Mutating a nanobody against ribosomal protein uL23

The target is large ribosomal subunit protein uL23 from a Myxococcales bacterium, possibly one domain of it: MSALLRLIEKPIVSEKAELLRDSTDTYTFAVALDANKRQIAAAVKDAFDVEVIDVRTNIVRGKTRRMGGNIGRRKNWKKAYVRVAEGQVIEALEPVEEIPEFEEEN

The starting nanobody, numbered sequentially along its chain, is: QVQLQESGGGLVQAGGSLRLSCAASEHISGVKILGWFRQAPGKEREFVAAIFVLFDLTYYADSVKGRFTISRDNAKRTQYLQMSSLKPEDTAVYYCAAKLRSKGRNSPELYDYWGQGTQVTVSS

Backbone model:
């Protein structure tokens, strides 16, 4: 059982993430802060049986809050952008296709 | 040797409910997908529902969406299919299955472990 799979914490399913998937074959994940690009690529390949051609990461800083003159900061987290080989999809993360004409009558 | 065993099948009236269970005889290392398939006489085995275990994402065939719910209890090595609003068209032998690869969720030929099946009969 691959310990690397724990590095992938959740998929990011925002509208921006869906556009990246559709336009550039790029999937977005929240990952462990200590995960490096090599580990993320291996984890995604193992979890989803895809060829990973590029991984980019960005640390998202926790939002700063002011409370009565004191400053607090929320926990940082890492976002990963994982590009898969052309013609491949991560089947588990494909959107459920809702039929647009689903409720025309009644 | 790992064995999957379904239970909970039987005869039920249309509109009724039934819960199927599937227990594994031992832990299966590396399972990515747990699934349910069904086969009516003279027809091919068809996809019903699945769970991708990493994030517990669920998937359903269009014919059962909103009526069936798949779930699992990892501690008991058991998956479940809750069937509601049953129709005569749901009559089939139901099979549970487990898959070590994440691709081919809907393709029965790509599943690695199978139960022996349980009959579900929905009378009108």
């Amino acid at each position: 059982m691959s310990a690397l799979l724990r590095l992938i914490e959740k998929p990011i399913v925002s509208e921006k993430a869906e556009l990246l998937r559709d336009s550039t074959d790029t999937y977005t994940f929240a990952v462990a802060l200590d995960a490096n690009k090599r580990q993320i690529a291996a984890a995604v390949k193992d979890a989803f049986d895809v060829e990973v051609i590029d991984v980019r990461t960005n640390i998202v800083r926790g939002k700063t809050r002011r409370m009565g003159g004191n400053i607090g900061r929320r926990k940082n987290w890492k976002k990963a952008y994982v590009r898969v080989a052309e013609g491949q999809v991560i089947e588990a993360l494909e959107p459920v296709e809702e039929i647009p004409e689903f409720e025309e009558e009644n | 040797q790992v064995q999957l065993q379904e239970s909970g099948g039987g005869l039920v009236q249309a509109g009724g409910s039934l819960r199927l269970s599937c227990a594994a005889s031992e832990h299966i290392s590396g399972v990515k997908i747990l699934g349910w398939f069904r086969q009516a006489p003279g027809k091919e085995r068809e996809f019903v529902a699945a769970i991708f275990v990493l994030f517990d994402l669920t998937y359903y065939a269009d014919s059962v969406k909103g009526r069936f719910t798949i779930s699992r209890d990892n501690a008991k090595r058991t998956q479940y299919l809750q069937m509601s609003s049953l129709k005569p068209e749901d009559t089939a032998v139901y099979y549970c299955a487990a898959k070590l690869r994440s691709k081919g969720r809907n393709s029965p030929e790509l599943y690695d472990y199978w139960g022996q099946g349980t009959q579900v009969t929905v009378s009108s």

Every structure and effect on binding here is a computational prediction, not a measurement.

In the first mutant, with Phe55 to Tyr, Arg101 to Thr and Lys103 to Gly, predicted recognition of the target is far poorer. Originally, Phe55 in CDR2 rests against the target's Ile8, Glu9, Lys10, Pro11 and Phe48. In CDR3, Arg101 and Lys103 lie against the target's Asp49, the arginine forming a salt bridge. The mutant has no reliable binding pose, and the changes in either loop could be responsible.

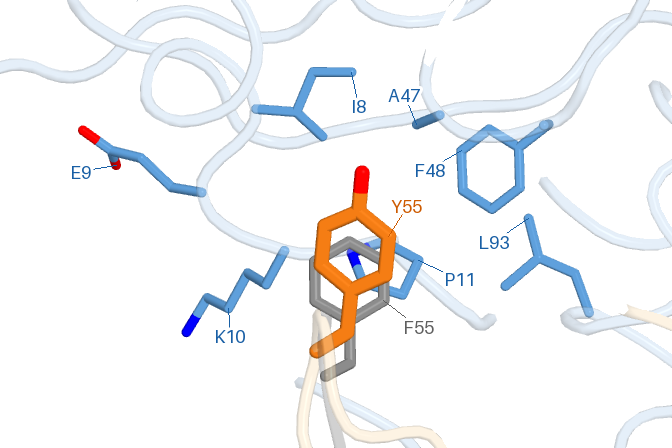
Phe55 to Tyr near the target's Ile8, Pro11 and Phe48, with the old side chain gray, the new one orange and target residues blue. Here and below, any dashes link polar atoms that lie close in one sampled model; only those that persist from model to model count as bonds in the text.

Combining His27 to Phe, Phe55 to Glu and Leu57 to Tyr greatly reduces predicted affinity. His27 in CDR1 has no lasting target contact, and Leu57 in CDR2 only grazes the target's Ala92 and Leu93. Again no convincing pose emerges. Putting a charge on Phe55's largely nonpolar patch is a plausible cause, though this mutant does not isolate it.

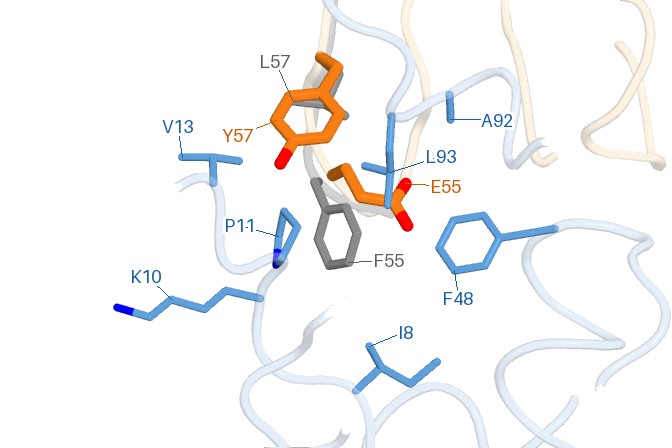
Phe55 to Glu and Leu57 to Tyr, laid onto the earlier pose, near the target's Ile8, Phe48, Ala92 and Leu93.

Ser102 to Tyr alone: probable severe impairment of binding. This CDR3 serine sits against the target's Phe48 and hydrogen-bonds to its backbone and to Asp49. With tyrosine the complex cannot be placed with confidence, which suggests too little room for a ring.

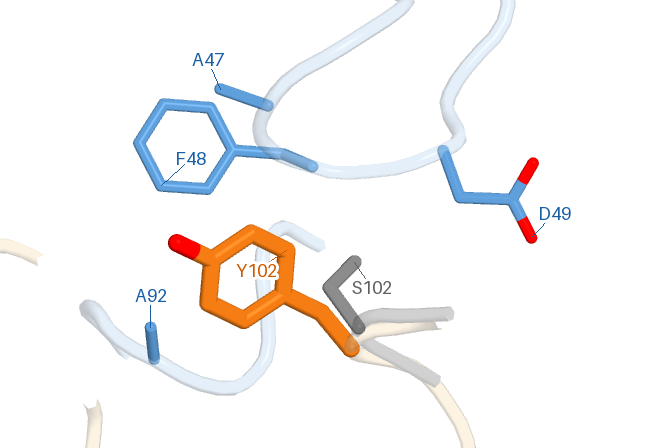
Ser102 to Tyr beside the target's Phe48 and Asp49.

Introduce Asn106 to Arg, Ser107 to Arg and Leu110 to Lys, and what you get is a predicted improvement in binding. None of these CDR3 positions touches the target steadily, before or after, but neighboring Arg105 gains a salt bridge to the target's Glu91. Added positive charge may suit the target's glutamate-rich tail, though no single mutation can take the credit. This becomes the best design so far.

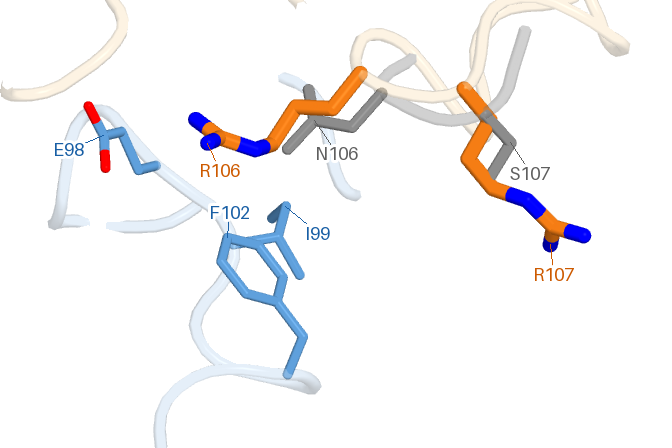
Asn106 to Arg and Ser107 to Arg, with the target's Glu98, Ile99 and Phe102.

With Thr58 to Ser, Arg101 to Gln and Gly104 to Ser, modelled affinity is lower than that of the best design so far. Position 58 stays off the interface, and Gln101 only brushes the target's Asp49 where arginine formed a salt bridge. Ser104 keeps glycine's backbone hydrogen bond to the target's Glu91, but Arg105 loses a backbone hydrogen bond and its salt bridge there. Glycine allows backbone angles that serine disfavors, so the loop may be distorted.

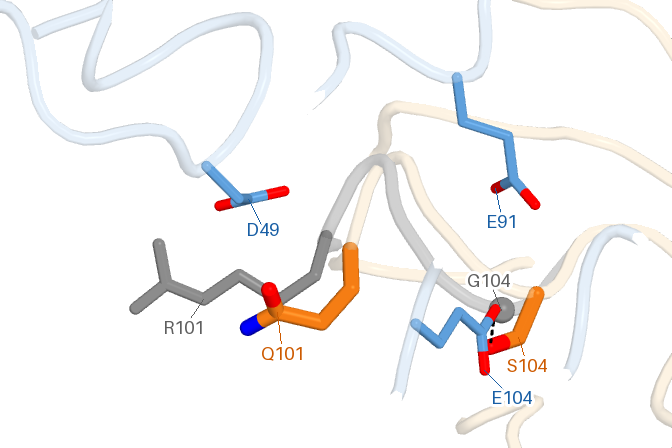
Gly104 to Ser and Arg101 to Gln near the target's Asp49 and Glu91.

Next come Ser102 to Ala, Arg105 to Tyr and Arg106 to Asn, and the computed verdict is a large loss. Ala102 lacks the serine's hydroxyl but keeps a backbone hydrogen bond to the target's Asp49. Tyr105 merely leans on the target's Glu91, giving up arginine's hydrogen bonds and salt bridge, while position 106 still makes no steady contact. The nanobody shifts: Phe52 and Phe55 leave the target's Phe48, and CDR2 picks up contacts with Glu9, Glu91 and Ala92.

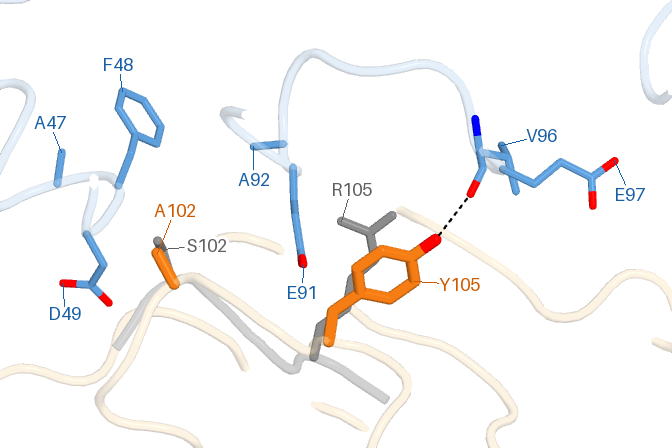
Ser102 to Ala and Arg105 to Tyr among the target's Phe48, Asp49 and Glu91.

In the mutant with Tyr59 to Trp, Ser102 to Val and Gly104 to Asn, predicted recognition is much poorer. Tyr59 in CDR2 normally lies against the target's Ala92 and hydrogen-bonds to its backbone, while positions 102 and 104 hold CDR3 to the target's Asp49 and Glu91. Each replacement is bulkier, and no dependable pose remains. Crowding is a reasonable guess, though its location is unclear.

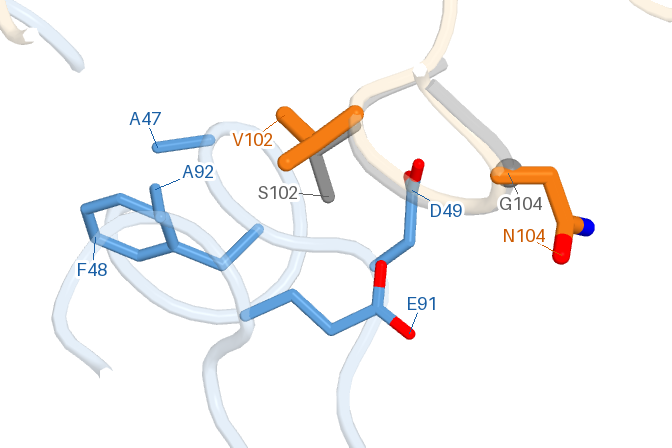
Ser102 to Val and Gly104 to Asn near the target's Phe48, Asp49 and Glu91.

The Leu57 to Glu mutation sharply reduces predicted affinity and leaves no credible pose. Leucine's light touch on the target's Ala92 and Leu93 hardly explains so large an effect. Perhaps a carboxylate is costly beside these nonpolar residues, or is repelled by the acidic target.

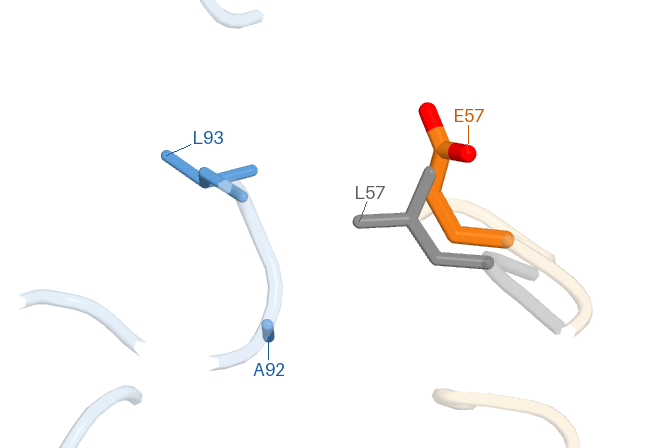
Leu57 to Glu beside the target's Ala92 and Leu93.

Phe55 to Glu, this time alone: probable severe impairment. In the best design so far, the ring covers the target's Ile8, Lys10, Pro11, Phe48 and Leu93, and with glutamate no reliable pose is found. The patch seems to need a hydrophobic partner, despite the nearby lysine. This mutation alone could account for the second mutant's result.

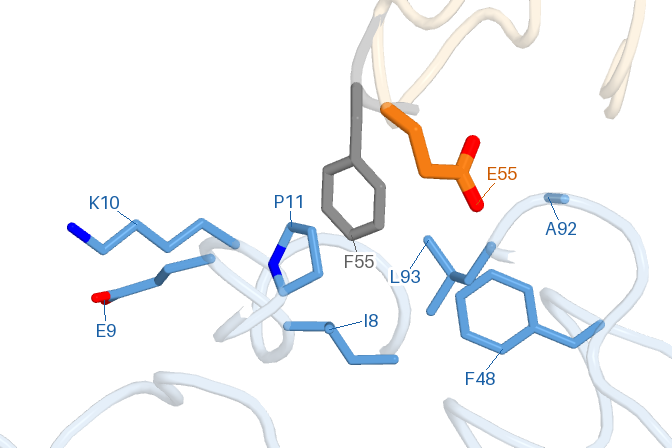
Phe55 to Glu, laid onto the earlier pose, among the target's Ile8, Lys10, Pro11 and Phe48.

Introduce Ser102 to Ala by itself, and predicted binding improves. Alanine fits against the target's Phe48 and Asp49 and keeps the backbone hydrogen bond to Asp49. The serine's other hydrogen bonds go, as does Phe55's contact with the target's Leu93. A hydroxyl must shed water to bind, so its bonds may have been worth little. Together with the tyrosine and valine mutants, this suggests that small size matters most. Ala102 joins the best design so far.

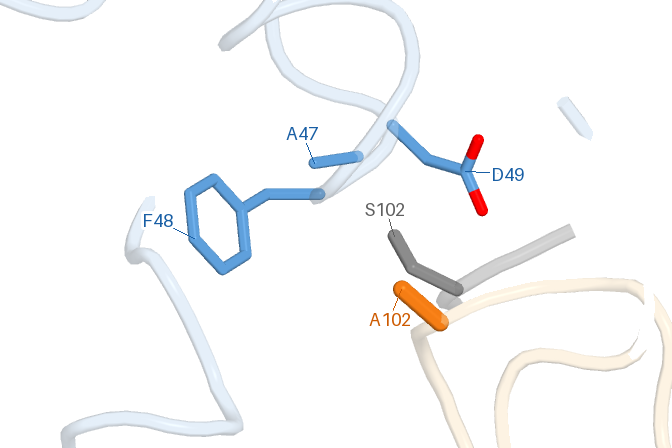
Ser102 to Ala against the target's Phe48 and Asp49.

With Arg105 to Tyr alone, affinity is expected to be lower. By now Arg105 hydrogen-bonds to the target's Glu91 and forms salt bridges with Glu91 and Glu97. Tyrosine barely reaches the target's Glu91 and Val96, and closer contact between Leu57 and the target's Ala92 does not compensate. A long, positive side chain appears to suit this acidic stretch, which may partly explain the sixth mutant too.

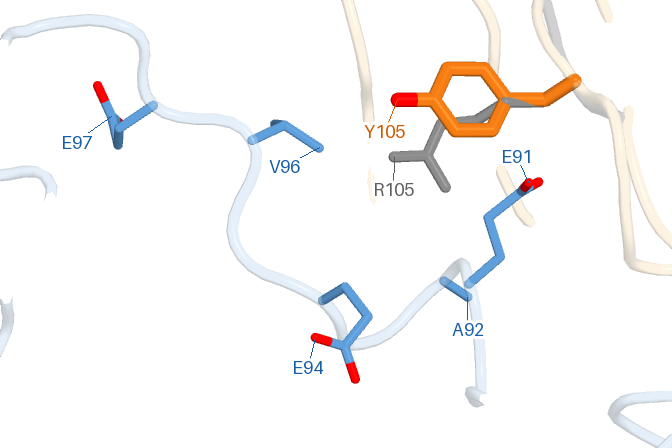
Arg105 to Tyr near the target's Glu91, Val96 and Glu97.

For Lys103 to Leu, Arg105 to Leu and Arg106 to Ser, the computed verdict is a large loss. Position 103 trades a hydrogen bond to the backbone of the target's Asp49 for packing against Glu91. Leu105 keeps a backbone hydrogen bond to the target's Glu91 and touches Ile99, but cannot form salt bridges. Ser106 drops the salt bridge that Arg106 has come to make with the target's Glu97. Nonpolar contact seems a poor substitute for all this charge pairing.

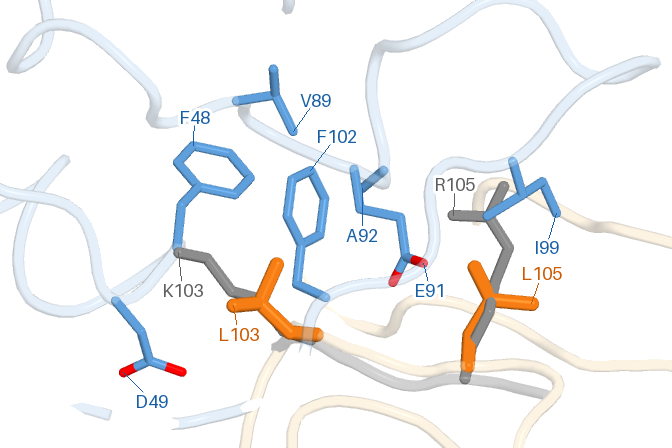
Arg105 to Leu and Lys103 to Leu near the target's Asp49, Glu91 and Ile99.

In the Ser29 to Pro mutant, predicted recognition is essentially intact. This CDR1 position makes no steady target contact with either residue, and the loop apparently tolerates proline's rigidity. The mutation is not kept.

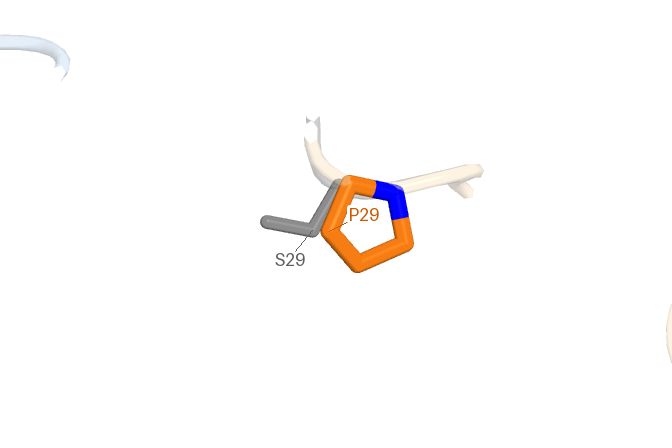
Ser29 to Pro, with no target residue close enough to draw.

Combining Phe52 to Tyr, Tyr59 to Val and Lys103 to Tyr greatly reduces modelled affinity, with no trustworthy pose. Phe52 in CDR2 ordinarily sits against the target's Phe48 and Ala92, where an added hydroxyl may not fit. Valine cannot reproduce Tyr59's side-chain hydrogen bonding at the target's Ala92, and Lys103's bond to the target's Asp49 is also at stake. The effects cannot be separated here.

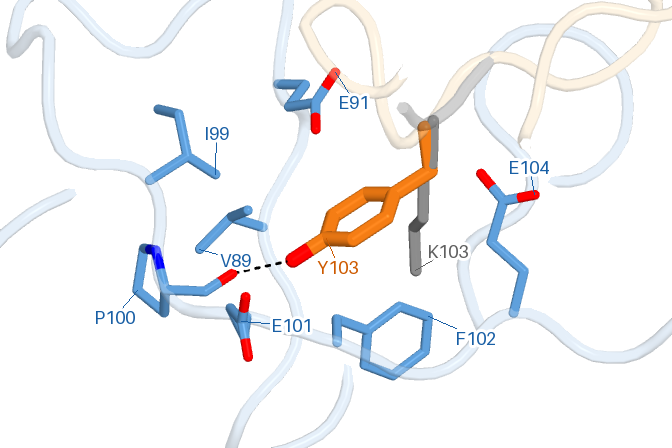
Lys103 to Tyr near the target's Val89, Glu91 and Phe102.

Leu34 to Val, Arg101 to Gly and Arg106 to Asn together: a probable wash. Position 34 in CDR1 stays off the interface. The pose shifts, Gly101 only skims the target's Asp49, and Asn106 lets go of the target's Glu97. Neither arginine's salt bridge therefore looks essential, although opposing effects could cancel. The best design so far is unchanged.

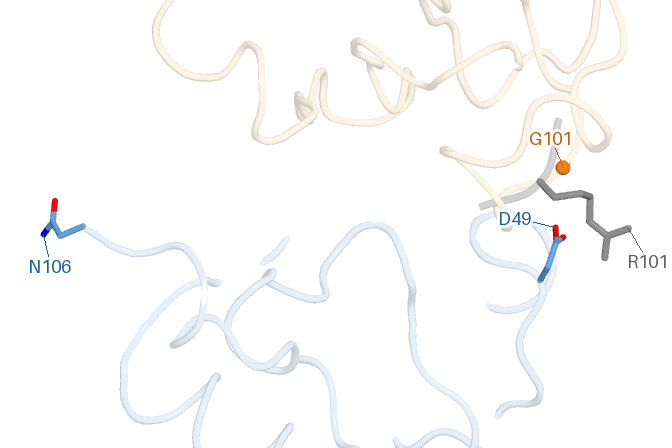
Arg101 to Gly near the target's Asp49.

Introduce Lys32 to Met, Phe52 to Met and Arg105 to Ser, and predicted binding declines steeply. Lys32 in CDR1 hydrogen-bonds to the backbone of the target's Asp46, touches Ala47 and forms a salt bridge with Asp49. Losing its charge, Phe52's ring and Arg105's salt bridges plausibly weakens every binding loop at once, and no convincing pose survives.

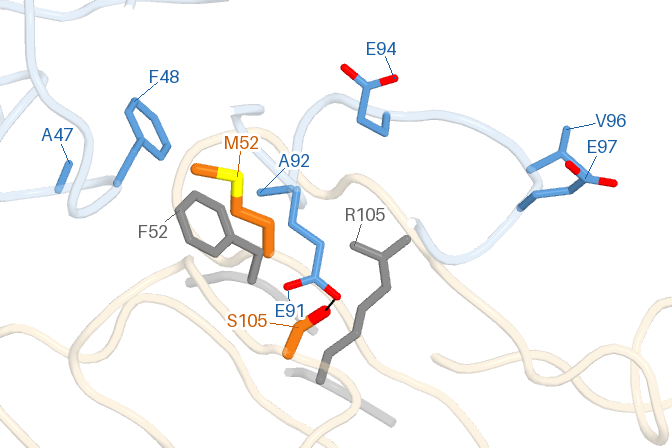
Arg105 to Ser and Phe52 to Met near the target's Phe48, Glu91, Ala92 and Glu97.

With Leu57 to Ile, Arg101 to Gly and Lys103 to Tyr, modelled affinity is higher. Ile57 grazes the target's Ala92 and Leu93 as leucine did, and Gly101 gives up the salt bridge to the target's Asp49. Tyr103 replaces lysine's hydrogen bond to Asp49 with packing against the target's Asp49 and Glu91 and a hydrogen bond to the backbone of Val89. Arg105 gains a hydrogen bond to the backbone of the target's Glu94, while Leu54 leaves the target's Phe48. Tyr103 is a plausible contributor but is not isolated, and its earlier poor showing may reflect the accompanying CDR2 mutations. All three changes are kept.

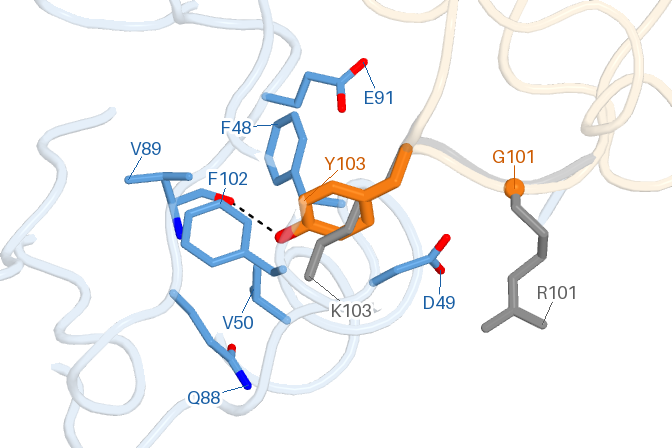
Lys103 to Tyr and Arg101 to Gly near the target's Asp49, Val89 and Glu91.

That mutant is the best overall, with a confidently modelled interface and far better predicted binding than the start. It carries Ile57, Gly101, Ala102, Tyr103, Arg106, Arg107 and Lys110.

Its sequence is: QVQLQESGGGLVQAGGSLRLSCAASEHISGVKILGWFRQAPGKEREFVAAIFVLFDITYYADSVKGRFTISRDNAKRTQYLQMSSLKPEDTAVYYCAAKLGAYGRRRPEKYDYWGQGTQVTVSS

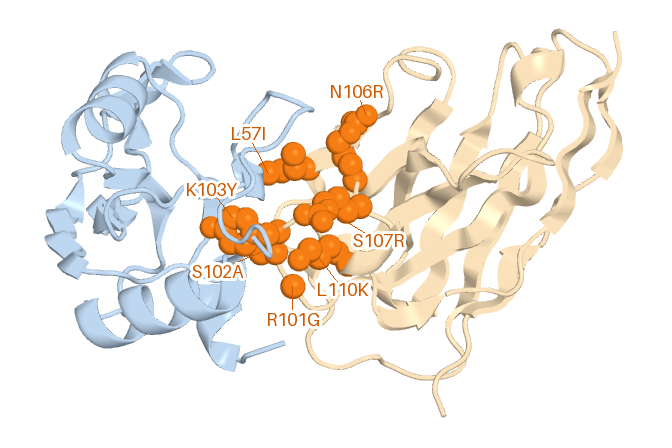
The final complex, with the target pale blue, the nanobody pale orange and side chains that differ from the start as orange spheres.

The predictions favor a binder that covers the target's nonpolar surface with aromatic CDR2 residues: Phe55 on Ile8, Pro11 and Phe48, Phe52 on Phe48 and Ala92, and Tyr59 on Ala92. Of these, only Phe55 is tested alone. Around the target's Asp49 and Glu91, they favor a small Ala102, Gly104 and, in the final context, Tyr103, with Lys32 reaching in from CDR1. Arg105 suits the target's Glu91, and further positive charge later in CDR3 seems helpful, whereas Arg101 appears dispensable. They argue against glutamate at binder positions 55 and 57, bulk at 102 and removal of the charge at 105.